# Designing a minibinder against ribosomal protein uL23

The starting design was a 93-residue minibinder that laid two helices against large ribosomal subunit protein uL23 from the Parcubacteria group. Every structure and binding effect described here came from a model, and none is an experimental finding.

Target sequence: MAQIAHNIKRSSQMLIKPHITERASILSEKGAYVFVASERATKRDIAHAVKELYNVTPVKVNVISVPSKRRIGRRGIRGVRPGFKKAIIFLKPGEKIDLG

Starting binder sequence: DYYDILKYIFEDLKEMVEALKENAREARRKIRRLRRQGREEEAEEVIEDFQDQVDGLLFLIALFREAAREAGDLDYYEYFSGYDGYEDFEDFA

Backbone model:
């Protein structure tokens, strides 16, 4: 139990949440899923996390880095959106990720 | 509903296009620095990483355009027409 929870926690730190695929059957029909991932995650981290969390092994992972955004250019306005990554997960034909 | 999904994806793609422009500028600066230091292999890795980002974004745009076409939304369909992802990353010198 503790080892399984630890592995799931680490994978969740790298692969934060599903993105577009929850709302677009078009992507899942092509065997592709989009996730938000940690800015520090590598393709290997993301592929590993998908295997740990969803029990599938991606055949390809594309990663787009989204840089952090500074304050809205005015003094006194707090807030920096941290950077993150958008990962495109490709699966074998017939494989699916069950997101709910 | 379907139009809300298209709008959500559209806004997300616009964010990724803007991110790619910034990533291209950062990549160019890093490539120039690495080459000045004689670190050609690391410079090539930066180029390959950016190309991978472009490939991913172009794939998502193609899917969006198909969805917009099927929905009959010509404005969404045409918004990314001709986008190739390399407009801000042509300079490899």
């Amino acid at each position: 139990m503790a080892q399984i929870a630890h592995n799931i926690k680490r994978s969740s730190q790298m692969l934060i949440k599903p993105h577009i695929t929850e709302r677009a059957s078009i992507l899942s029909e092509k065997g592709a899923y989009v996730f938000v991932a940690s800015e520090r995650a590598t393709k290997r981290d993301i592929a590993h996390a998908v295997k740990e969390l969803y029990n599938v092994t991606p055949v390809k992972v594309n990663v787009i880095s989204v840089p952090s955004k500074r304050r809205i250019g005015r003094r006194g306005i707090r807030g920096v959106r941290p950077g993150f990554k958008k990962a495109i997960i490709f699966l074998k034909p017939g494989e699916k990720i069950d997101l709910g | 509903d379907y139009y809300d999904i298209l709008k959500y994806i559209f806004e997300d793609l616009k964010e990724m296009v803007e991110a790619l422009k910034e990533n291209a500028r950062e990549a160019r600066r890093k490539i120039r620095r690495l080459r000045r230091q004689g670190r050609e292999e690391e410079a090539e890795e930066v180029i390959e990483d950016f190309q991978d980002q472009v490939d991913g974004l172009l794939f998502l745009i193609a899917l969006f355009r198909e969805a917009a076409r099927e929905a009959g939304d010509l404005d969404y369909y045409e918004y990314f027409s001709g986008y190739d992802g390399y407009e801000d990353f042509e300079d490899f010198a």

Along the binder's first helix, I5, Y8 and I9 rested on the target's loop and helix between I20 and A24. Binder D12 and E15 paired with target K86, and binder N23 hydrogen-bonded to the backbone of target S65. From the second helix, F59, L60 and L63 covered a largely hydrophobic patch including target L27, V34, I88 and F90, while binder D52 held target K43 and N62.

Each trial made one or more binder mutations in the best design so far, called the reference.

Trial 1. I9L was predicted to leave binding about the same. The isoleucine had packed against target I20 and A24, whereas leucine, branched one carbon farther out, found no lasting contact. That packing apparently contributed little, and the reference kept I9.

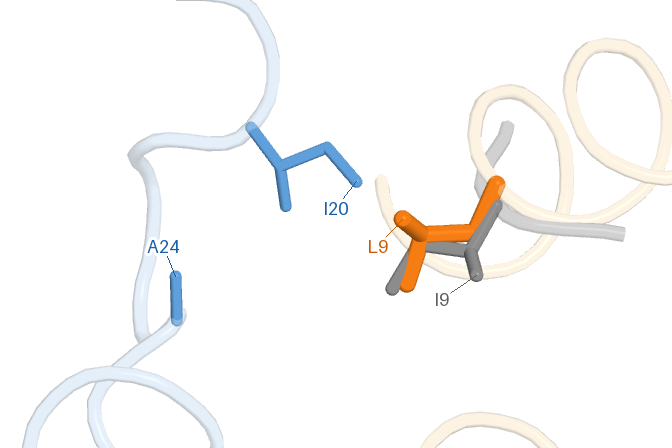
I9L beside target I20 and A24, with the old side chain gray, the new one orange and the target's residues blue. Dashes in these pictures mark polar contacts in a single prediction; the text follows the consensus of the predictions, so the two can differ.

Trial 2. L57I made no appreciable difference to predicted binding. In the second helix, leucine had only grazed target I64, and isoleucine settled against it. Closer contact did not by itself make a better design, and the mutation was dropped.

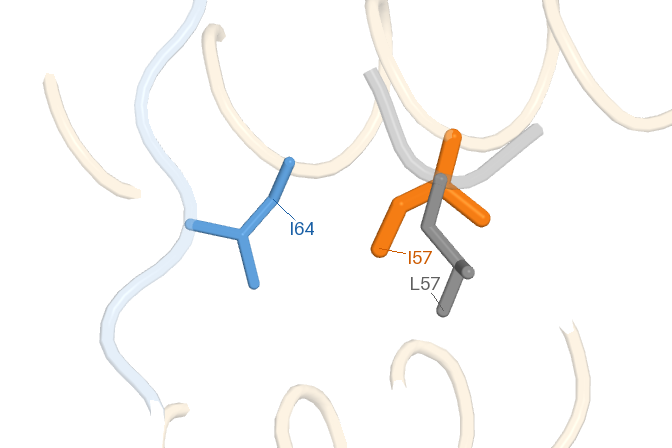
L57I with target I64.

Trial 3. E15W was predicted to destabilize the complex. The glutamate had formed salt bridges with target R81 and K86, but tryptophan merely brushed R81. The likely cost was giving up charge pairing at a basic site for a ring with little to rest on. E15 stayed.

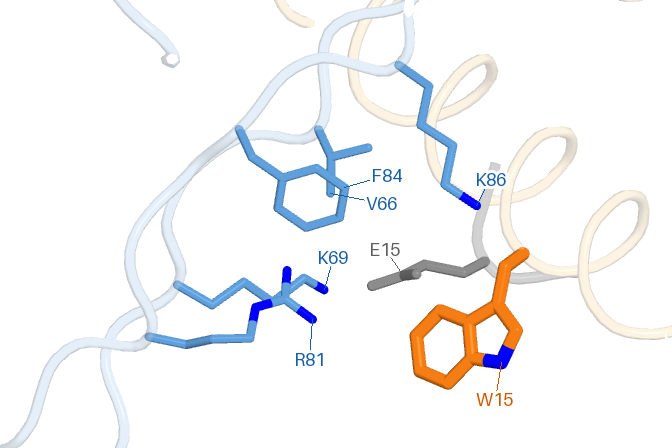
E15W among target V66, K69, R81, F84 and K86.

Trial 4. With M16W, the design was predicted to bind worse. Methionine had lain against target K86, and tryptophan reached V34 and I64 as well. Farther along the helix, binder Y8 and I9 picked up target T21, while binder I5 lost target R23. The rigid ring may have nudged the helix out of place, although the contacts alone did not explain the loss. M16 was retained.

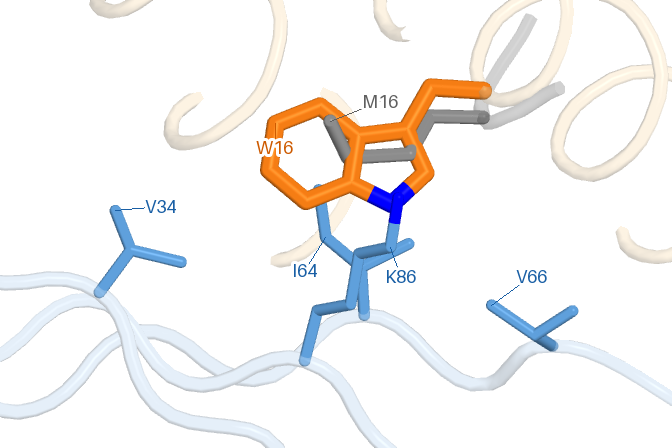
M16W with target V34, I64, V66 and K86.

Trial 5. Y3E was essentially neutral in the prediction. Neither side chain made steady contact with the target from this spot near the binder's N-terminus. Binder F59 slipped off target A32 without evident cost, and the reference stood.

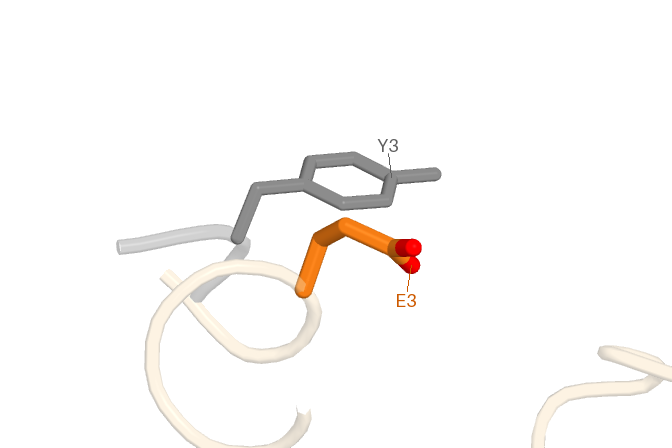
Y3E, with no target residue near enough to be drawn.

Trial 6. Q53E left the predicted stability of the complex much as it was. Like glutamine, the similarly shaped glutamate lay against target I64 and hydrogen-bonded to the backbone of S65. Binder M16 gained target I64, and binder F59 again lost target A32. The charge brought no clear benefit and was not adopted.

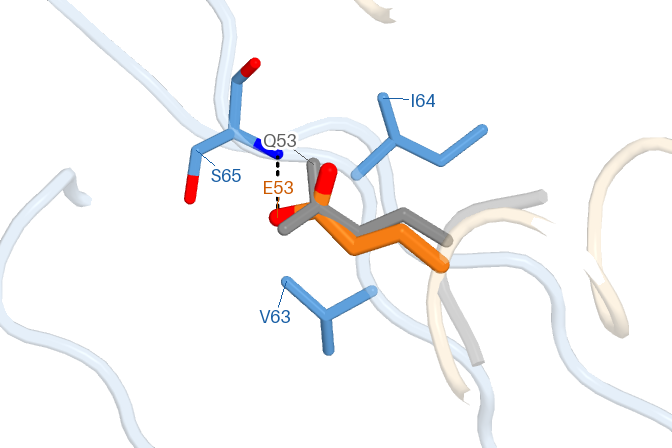
Q53E alongside target V63, I64 and S65.

Trial 7. D12S, E15D, D52Q and Q53R together were predicted to destabilize the complex severely. The model could no longer place the binder reliably, so there were no new contacts to read. The original residues had tied both helices to the target, through H19, R81 and K86 on one side and K43, N62, I64 and S65 on the other. Removing negative charge and adding an arginine plausibly suited this basic surface poorly, but no single mutation could be blamed. All were discarded.

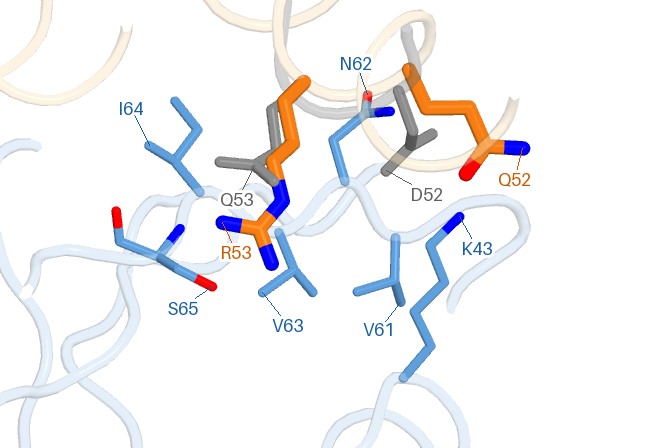
D52Q and Q53R laid onto the reference's pose, near target K43, N62, I64 and S65.

Trial 8. D55E was predicted to stabilize the complex. The aspartate, in the second helix, had made no lasting contact. Glutamate, longer by one methylene, lay against target K60 and formed a salt bridge with it, so reach was the probable advantage. Elsewhere, binder L6, M16 and D52 gained packing on target I26, I64 and K43, respectively, while binder F59 lost target A32. This design became the reference.

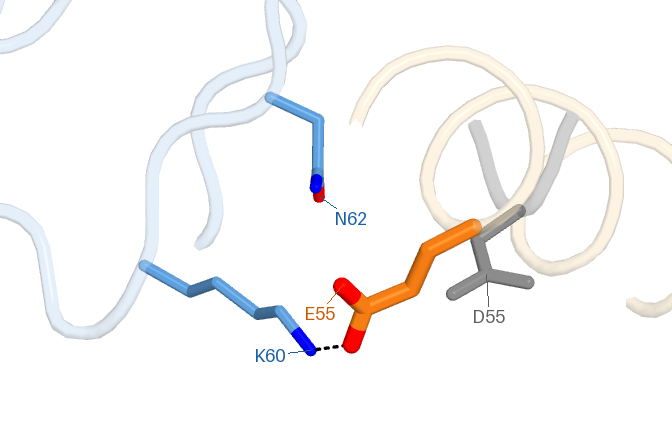
D55E with target K60 and N62.

Trial 9. The N23D variant was predicted to bind far worse. Asparagine had hydrogen-bonded to the backbone of target S65, and with aspartate no dependable binding pose emerged. An amide can donate a hydrogen bond to a backbone carbonyl, whereas a charged carboxylate cannot, which may be why so small a change mattered so much. N23 was kept.

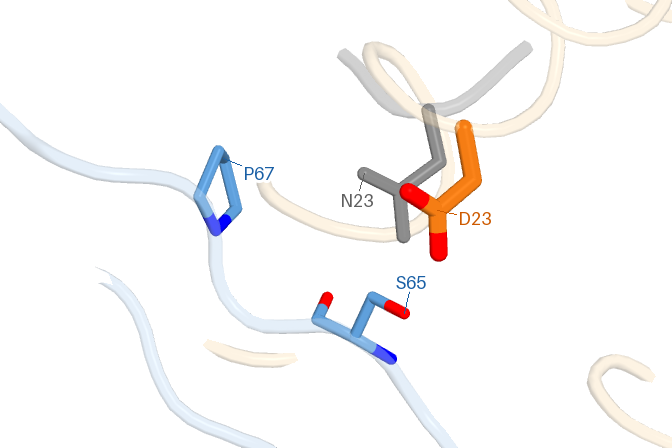
N23D near target S65 and P67.

Trial 10. Combining E15D, E22F, G56N and E70M was predicted to destabilize the complex greatly. In the reference, binder E15 had paired with target R81 and K86, binder E70 had paired with target K30, and binder E22 had rested on target P67. Binder G56 had only skimmed target N62 and I88. The variant had no trustworthy pose. Weakened charge pairing or crowding at position 56 could have been responsible, but the trial did not separate them, and the set was rejected.

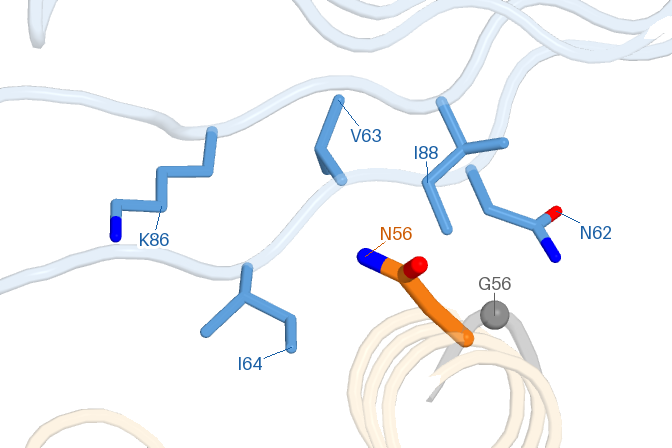
G56N near target N62, V63, I64, K86 and I88.

Trial 11. With I5R, the design was predicted to bind better. By now the isoleucine had been resting on target I26. Arginine kept that contact, lay along target R23 and hydrogen-bonded to S25, although binder L60 lost target V34. A long side chain with a polar tip seemed to suit this partly polar edge. R5 was carried into the new reference.

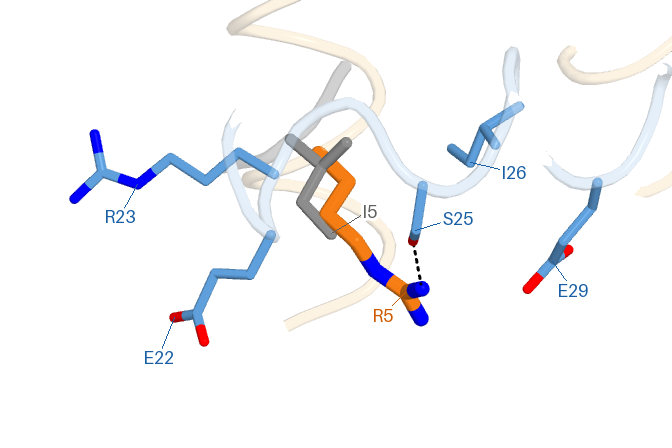
I5R with target E22, R23, S25, I26 and E29.

Trial 12. E22F on its own had little effect on predicted binding. Phenylalanine rested on target P67, as glutamate had. Binder D12 gained target I20, while binder Y8 lost its hydrogen bond to the backbone of target H19. This tolerance suggested that E22F was not the main problem in trial 10, though the reference had since changed. It was not kept.

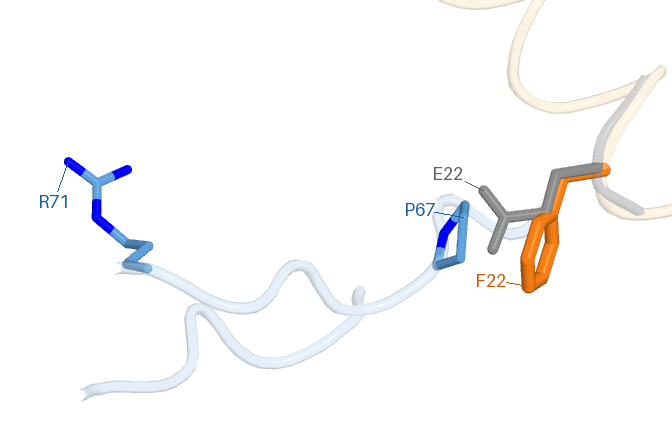
E22F beside target P67 and R71.

Trial 13. I9V, D12E, E26R and F59G were jointly predicted to stabilize the complex. The smaller V9 kept target L27 but let go of I26. E12 preserved the hydrogen bond to target H19 and the salt bridge to K86, and added packing on H19 and I20. R26, replacing a glutamate with no steady contact, reached target P67 as binder E22 left it. G59 gave up most of the phenylalanine's contact with target F90, and binder M16 gained target V34. Better reach at positions 12 and 26 may have helped, but no mutation was isolated. All four entered the reference.

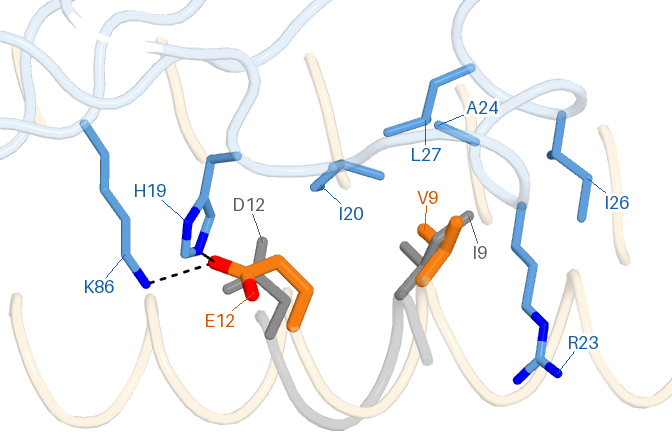
D12E and I9V with target H19, I20, R23, A24, I26, L27 and K86.

Trial 14. R5E was predicted to bind about as well as the reference, despite the reversed charge. Glutamate traded packing on target R23 and I26 for A24, and hydrogen-bonded to both the side chain and backbone of S25. Binder Y8 gained target A24 and binder L60 regained target V34, while binder E12 lost its packing on target H19. Hydrogen bonding to S25 thus seemed to matter more than charge. R5 remained.

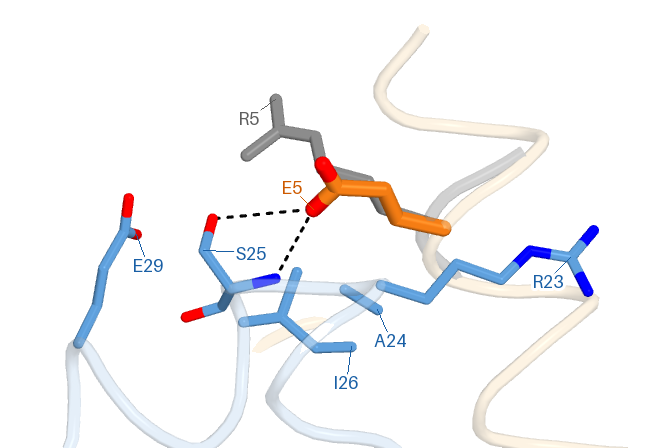
R5E with target R23, A24, S25, I26 and E29.

Trial 15. E66L neither stabilized nor destabilized the predicted complex appreciably. A salt bridge from the second helix to target K30 gave way to leucine packing against the same lysine. That packing may have compensated, or the bridge may have been worth little. The reference was unchanged.

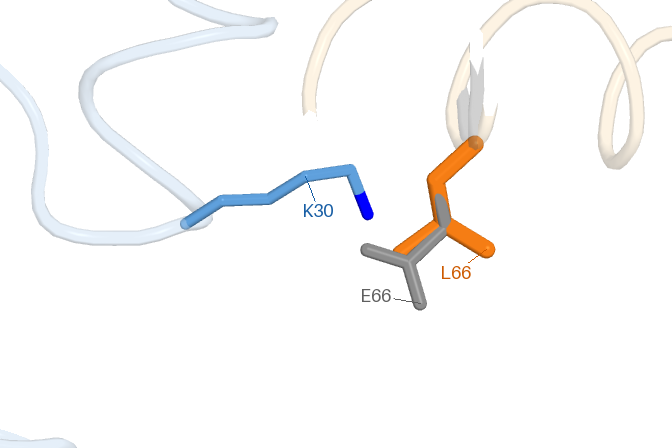
E66L against target K30.

Trial 16. R5Q, L20H, Q53E and E66Q together left predicted binding roughly level. Q5 exchanged target R23 for A24, kept I26 and the S25 hydrogen bond, and bonded to the backbone of S25 and I26. H20 lost the leucine's contact with target I64, which binder L57 picked up. E53 stayed on I64 but lost the S65 backbone bond, and Q66 packed on target K30 without a salt bridge. Gains and losses may have cancelled, and none of these mutations was adopted.

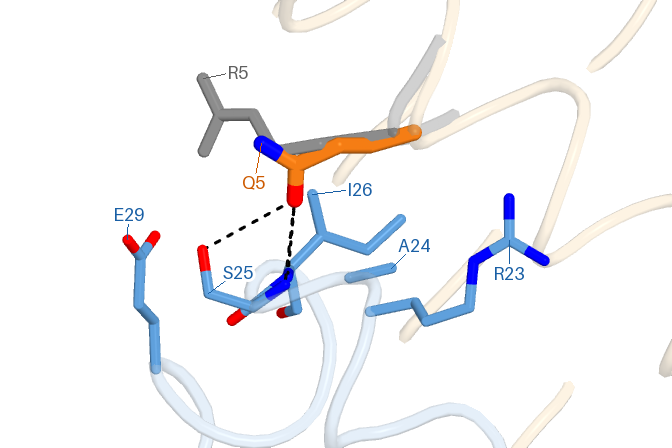
R5Q with target R23, A24, S25, I26 and E29.

The best design overall was the one from trial 13, carrying I5R, I9V, D12E, E26R, D55E and F59G. It was predicted to bind far better than the start, and the model was confident in its interface.

Final binder sequence: DYYDRLKYVFEELKEMVEALKENARRARRKIRRLRRQGREEEAEEVIEDFQDQVEGLLGLIALFREAAREAGDLDYYEYFSGYDGYEDFEDFA

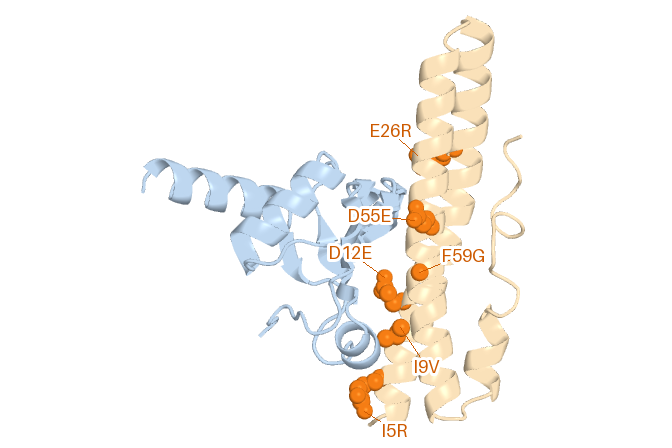
The final complex, with the target pale blue, the binder pale orange and the side chains that differ from the start as orange spheres.

For this target, the predictions favored acidic side chains long enough to reach its lysines: binder E55 for K60, and E12 and E15 for K86, with D52 holding K43 and N62. They favored asparagine at binder position 23, facing the S65 backbone, and a long polar residue of either charge at position 5, facing S25. Between these anchors, binder M16 and L60 supplied moderately sized hydrophobic side chains for target L27, V34, I64, I88 and F90. Binder positions 3, 9, 22, 53, 57 and 66 tolerated the single substitutions tried. The changes to avoid, by these predictions, were tryptophan at 15 or 16, aspartate at 23, and combinations that removed or shortened several acidic anchors at once.